# Reshaping a nanobody interface against an M67 family peptidase

This site on an M67 family peptidase from a Nitrososphaeria archaeon poses a mixed chemical problem. A helix presents nonpolar side chains beside charged ones, while the flanking loops offer rings and polar backbone. A binder has to cover the greasy surface while compensating any polar groups it takes out of water. Every structure and every verdict on binding here comes from computation, not experiment.

Target sequence: MVLKIKNEDLKKIINHCLESSPEECCGLLIGKKIQHEVIIERVKITKNIYPYDKRVGYVVDPLEYLEAEKEAEKEGLEVVGVYHSHIGSQPSPSMRDLEQAIPGYIYLILSVSYNLTFRAWIIEEEKKTFREEKIEII

Starting nanobody (VHH): QVQLQESGGGLVQPGGSLRLSCAASGTTGFLNNVGWYRQAPGKERELVASIIGDIVIVYAESVEGRFTISRDNVKNTLYLQMNSLKPEDTAMYYCRDVYRRSWGQGTQVTVSS

Modelled complex:
């Protein structure tokens, strides 16, 4: 499976995560799934409402999540994933990420450190593990 | 596959109270990302209250201070205690398990004199 994202949307995500540092940022990926592709049509910046140290955790606001679902449905789209940042650590999912992950969603994780890096992941429902997916910037 | 069944709805006067229940079956775990939603006639569905793991509870502004969400992981049951009910709380109430993408069938709450 391949994640396809426009350069302008990726820049929006990157700017959000840089502006939020040293707190983790999060948001929603809105688009569609076609065959072996997840195509991001737009991104929605959301609040990180994690009630503890936001430098090491995130929670997407469920009010914003529901609104995004309703808006996407009106456009013939869906929420297909979540993006969030890690501060000073690898762009790989943690155990907390696994526990809150929605099966079938793409998770775009950005590492804010010396170098900005990012990787895409999908949770495998049966194994409750993440698999890395390819990213194509379009 | 999880199945969700709401109960506890009914007709109540303004200022009254109701307690909704949502029983989960077909699962062996606790409900990790769950919530109550409602839809009034002619309106879109809205979030009422949500529990996200053991981390956070979120309420819609319109119900904060009046409604309380809770969960019994032993019984796999989600609750909504609704106090100081108002006519604008009239709606079909649904429970949802976001992780399993499952909705309940709904239970009607009607607040009128």

Numbering is sequential along each chain and follows no antibody scheme.

The starting design is the first incumbent, the best so far. Its L47, S50, I52 and V58 gather around target P62, while its I55 and V56 rest against the loop bearing target P51. Binder R96 forms a salt bridge with target E69, and binder Y99 lies against target A101 and P103.

## Design 1: V58->E/Y99->F

V58->E/Y99->F is predicted to diminish binding. Binder position 58 trades packing on target P62 for a negative charge near target D61, a likely repulsion. The pose shifts, and binder F99 leaves target A101 and P103 for V59, V60, Y65 and I102. The two effects cannot be separated.

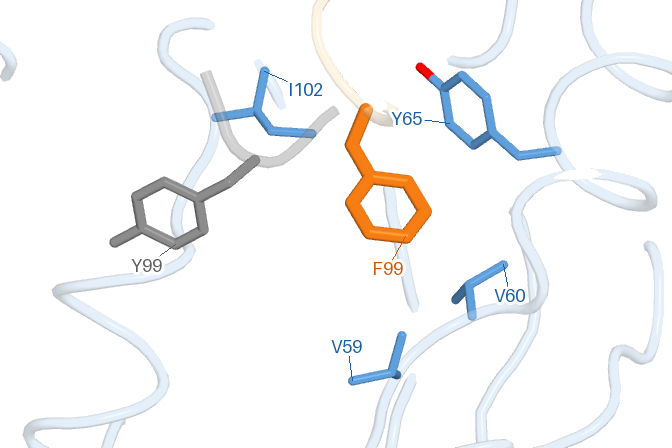
Y99->F near target V59, V60, Y65 and I102, with the old binder laid onto the new pose, the old side chain gray, the new one orange and target residues blue. Throughout, dashed lines are the polar contacts of just the one model drawn; the discussion ignores those that don't recur across predictions.

## Design 2: I52->F/R101->S

I52->F/R101->S leaves predicted binding about level, so the incumbent stays. In a shifted pose, binder F52 gives up target P62, keeps V59 and reaches Y50, P51 and Y52. Binder S101 loses the arginine's hydrogen bond to the target P103 backbone and its contact with Y105. Gains and losses may cancel.

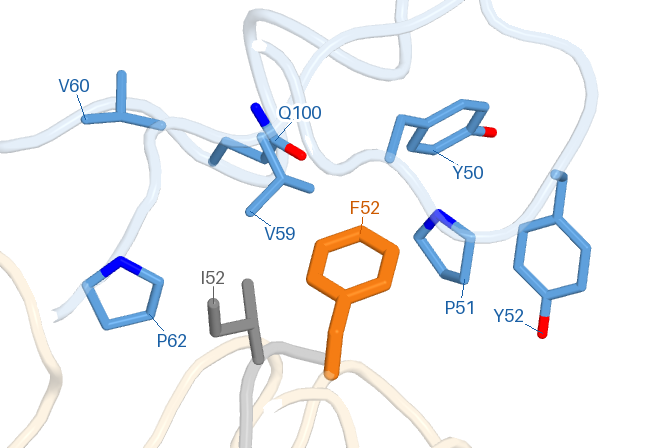
I52->F beside target Y50, P51, Y52, V59 and P62.

## Design 3: N33->R/G53->N

N33->R/G53->N roughly ties the incumbent in silico and is not kept. Neither original residue touches the target consistently. Binder R33 now hydrogen-bonds to the backbone of target Q100, and binder N53 also bonds to that glutamine. These bonds may only repay the cost of displacing water.

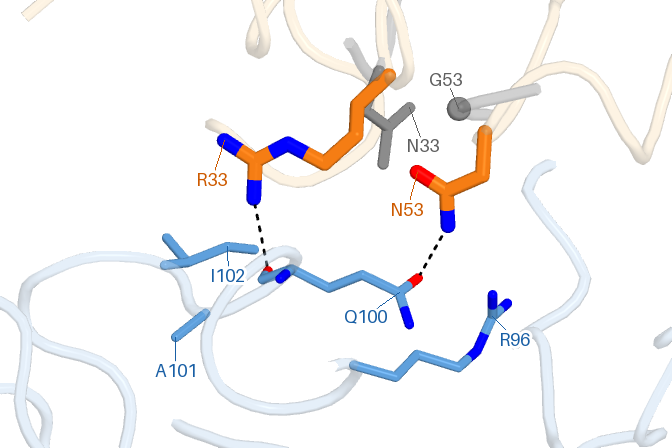
N33->R/G53->N with target R96, Q100, A101 and I102.

## Design 4: T28->D/N33->W

T28->D/N33->W is predicted to boost binding and becomes the incumbent. In CDR1, the previously unengaged position 33 now lays an indole against target P62 and Y65, and binder Y99 gains contact with target Q100. Binder position 28 has no stable contact before or after, so burial of the tryptophan is the likelier cause, though it is not isolated.

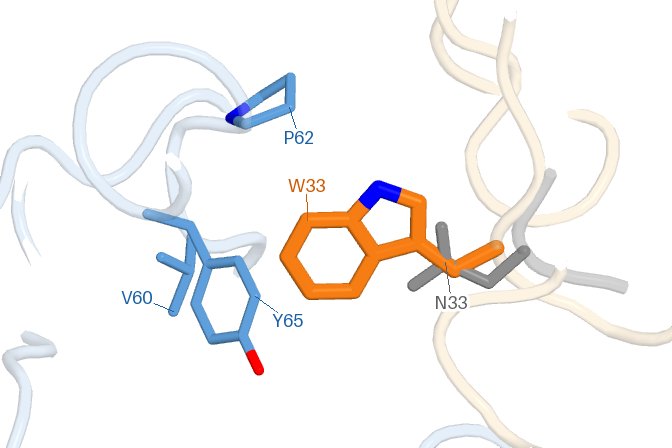
N33->W beside target V60, P62 and Y65.

## Design 5: I55->V/R96->K

I55->V/R96->K underperforms badly in silico. The shorter binder V55 keeps target Y52 but loses Y50, while binder K96 preserves the salt bridge to target E69. These modest contact changes do not explain so large a drop.

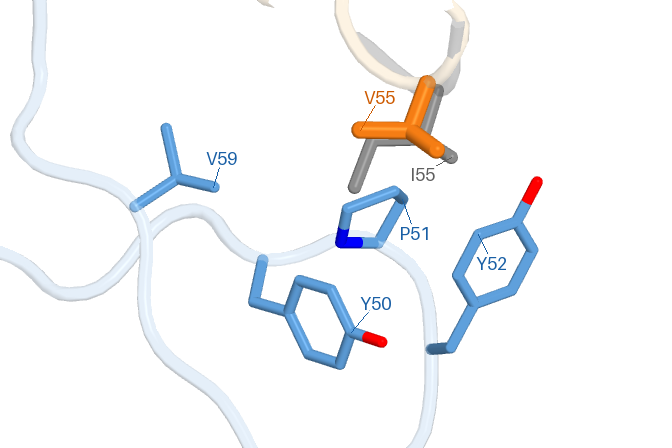
I55->V with target Y50, P51, Y52 and V59.

## Design 6: V58->I/V98->G

V58->I/V98->G is predicted to diminish binding sharply. In the incumbent, binder V58 touches target P62 and L63, and binder V98 touches target Y65. The variant cannot be placed reliably, so its contacts are unknown. Glycine may strip away packing and loosen CDR3, or isoleucine may crowd the helix.

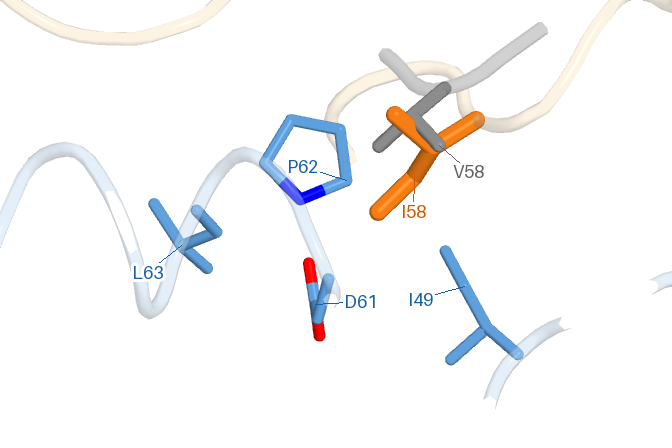
V58->I near target I49, D61, P62 and L63.

## Design 7: N32->Q/W33->F

With N32->Q/W33->F, the design underperforms by a wide margin in silico. Binder Q32 only grazes target E99, losing the asparagine's hydrogen bond to its backbone. Binder F33 keeps target P62 but no longer spans to Y65. Both replacements conserve chemical class, which suggests that reach matters at one or both positions.

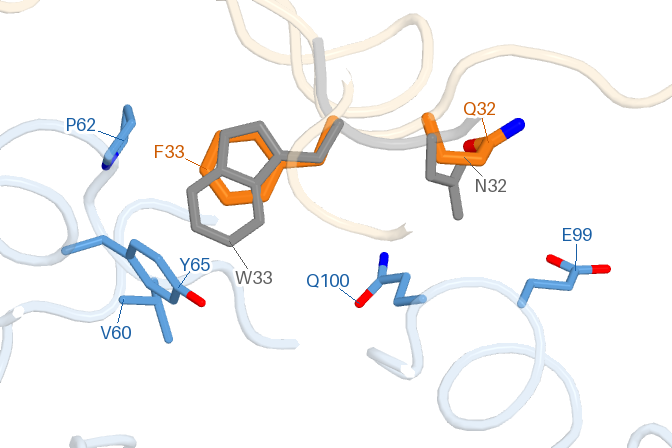
N32->Q/W33->F with target P62, Y65, E99 and Q100.

## Design 8: S50->Y/V58->Y

S50->Y/V58->Y is expected to diminish binding greatly. Binder Y50 still meets target P62, but binder Y58 retains only target L63. As the pose shifts, binder W33 and I52 both lose target P62, and binder I55 loses target Y50. The paired rings are probably too bulky for this cluster.

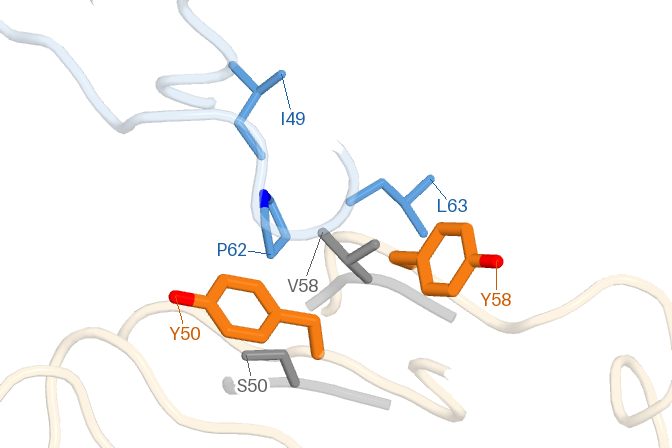
S50->Y/V58->Y near target I49, P62 and L63.

## Design 9: S50->N/Y99->F

Predicted binding hardly moves with S50->N/Y99->F, and the incumbent stands. Binder N50 touches target P62 as serine does. Binder F99 keeps target Q100 and I102 but drops A101 and P103, and binder N32 loses its bond to the target E99 backbone. Those lost contacts appear dispensable here.

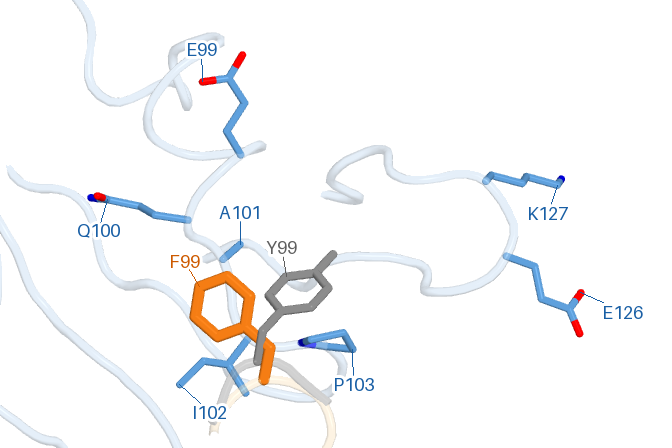
Y99->F beside the target segment from E99 to P103.

## Design 10: V56->L/Y99->A

V56->L/Y99->A performs about like the incumbent in silico and is set aside. Binder L56 keeps target P51 and exchanges V59 for I49. Binder A99 merely brushes target A101, I102 and P103, where tyrosine lies closely. The ring apparently contributes little, unless the leucine offsets its loss.

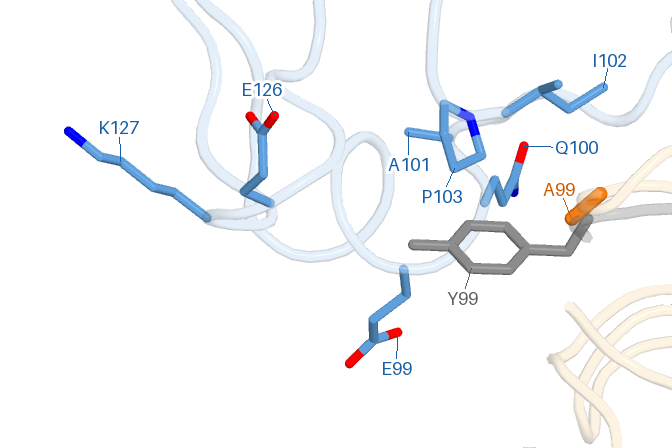
Y99->A beside target Q100, A101, I102 and P103.

## Design 11: R96->K

On its own, R96->K underperforms in silico. Both side chains form a salt bridge with target E69, so charge alone seems insufficient, and arginine's flat guanidinium may meet the carboxylate with better geometry. The drop is smaller than in design 5, suggesting that I55->V adds to the damage there.

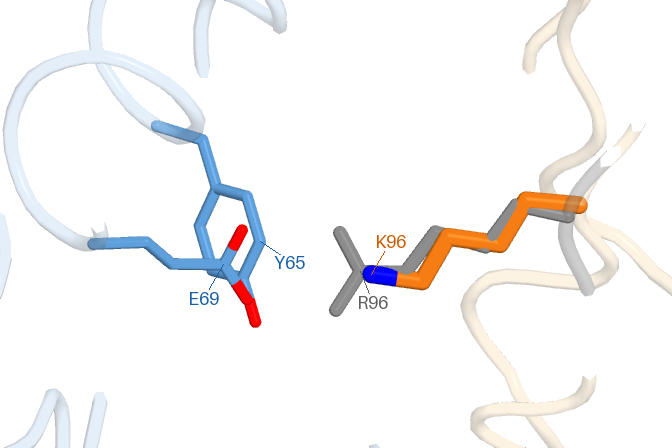
R96->K with target Y65 and E69.

## Design 12: R96->L/R100->W

R96->L/R100->W is predicted to diminish binding steeply. Leucine abolishes the salt bridge to target E69, and binder position 100 finds no lasting partner as either residue. Binder Y99 also loses target Q100, and binder R101 its bond to the target P103 backbone. The missing bridge is a plausible cause, though tryptophan may contribute.

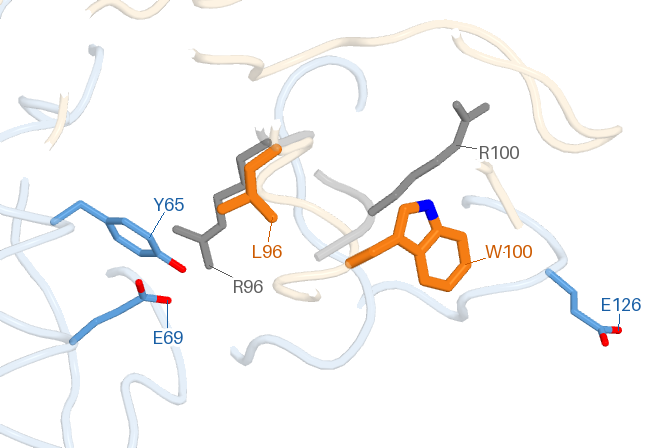
R96->L/R100->W with target Y65, E69 and E126.

## Design 13: I55->M

I55->M leaves computed binding essentially unchanged and is not carried forward. Methionine keeps target Y52 and loses Y50, just as valine does in design 5. Losing that contact therefore cannot by itself explain the earlier drop.

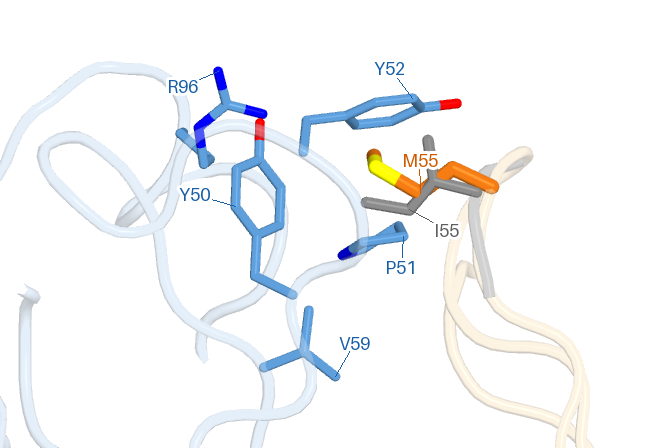
I55->M near target Y50, P51, Y52 and V59.

## Design 14: Y99->Q

Y99->Q outperforms the incumbent in silico and takes its place. Tyrosine lies along target Q100 to P103, whereas glutamine hydrogen-bonds to the backbone of target E99, Q100 and A101. Binder V56 loses target V59 meanwhile. A flexible amide, able to donate and accept hydrogen bonds, probably suits these peptide groups better than a ring does.

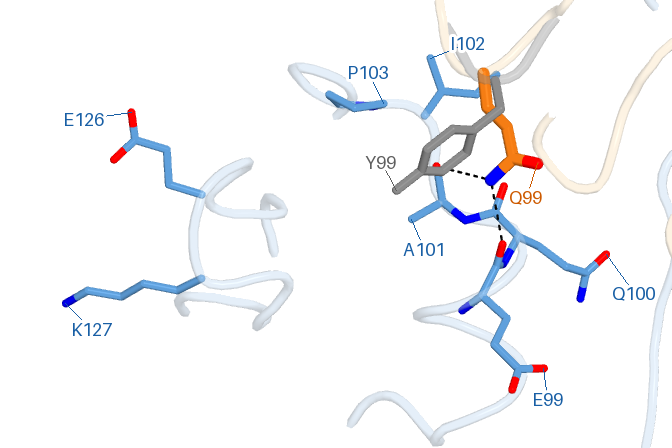
Y99->Q beside target E99, Q100, A101, I102 and P103.

## Design 15: L31->S/G53->L

L31->S/G53->L is predicted to boost binding, and both replacements join the incumbent. Binder L53 rests on target E99 and Q100, where glycine has no stable contact, while binder position 31 stays unengaged. Binder V56 picks up target I49 and V59, although binder Q99 loses its bond to the target Q100 backbone and binder R101 loses target I102. Added leucine packing is a reasonable explanation, but it is not tested alone.

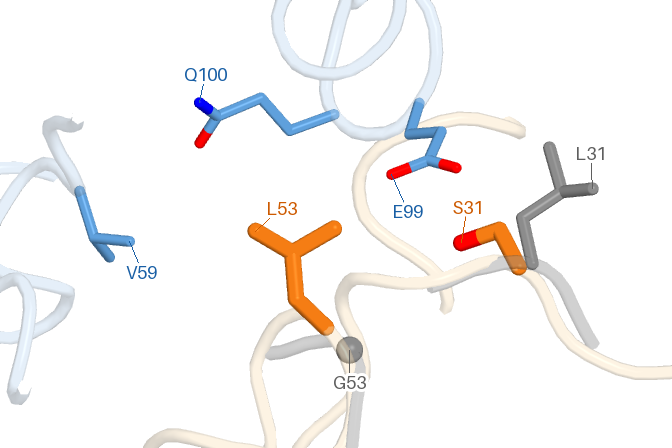
L31->S/G53->L with target V59, E99 and Q100.

## Design 16: W33->K

W33->K underperforms severely in silico. The incumbent's tryptophan spans target P62, Y65 and I102, whereas the lysine variant yields no trustworthy pose. This single replacement shows how much the modelled interface depends on position 33, presumably because a slender, charged chain cannot supply the indole's broad surface.

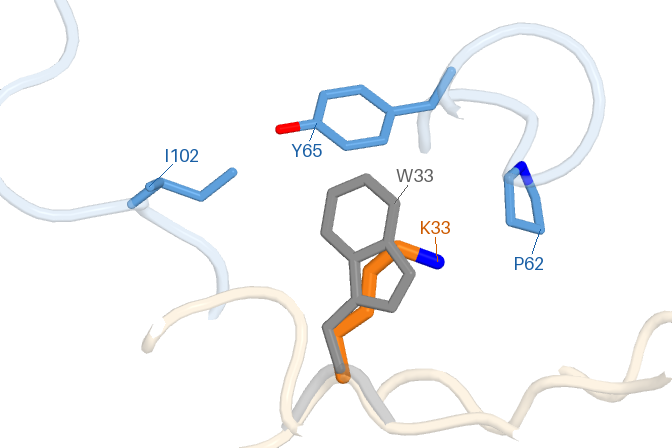
W33->K, with the variant laid onto the earlier design's pose, near target P62, Y65 and I102.

## The resulting nanobody

Design 15 is the overall best, carrying T28->D/L31->S/N33->W/G53->L/Y99->Q. It far outperforms the starting design in silico, and its interface is predicted with confidence.

Final sequence: QVQLQESGGGLVQPGGSLRLSCAASGTDGFSNWVGWYRQAPGKERELVASIILDIVIVYAESVEGRFTISRDNVKNTLYLQMNSLKPEDTAMYYCRDVQRRSWGQGTQVTVSS

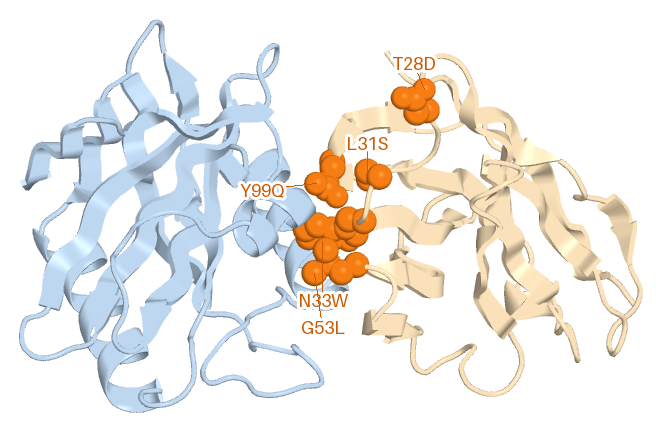
The whole final complex, with the target pale blue, the binder pale orange and side chains that differ from the start as orange spheres.

## What this target wants from a binder

The predictions favor a closely fitted, largely nonpolar cover over target P62, L63 and Y65. Binder W33 supplies a broad ring, with L47, S50, I52, V58 and V98 completing the patch. Beside it, they prefer arginine over lysine at binder position 96, facing target E69. Binder E44 bridges to target K70 and K74, though its importance is untested.

Along target E99 to A101, the predictions favor glutamine at binder position 99 to bond with the backbone, and probably leucine at binder position 53 for packing. Extra hydrogen bonds alone guarantee no predicted gain.

The clearest replacements to avoid are lysines at binder positions 33 and 96. Paired replacements also argue, less directly, against a smaller ring at 33, valine at 55, an acid at 58 near target D61, tyrosines at both 50 and 58, leucine at 96 and glycine at 98.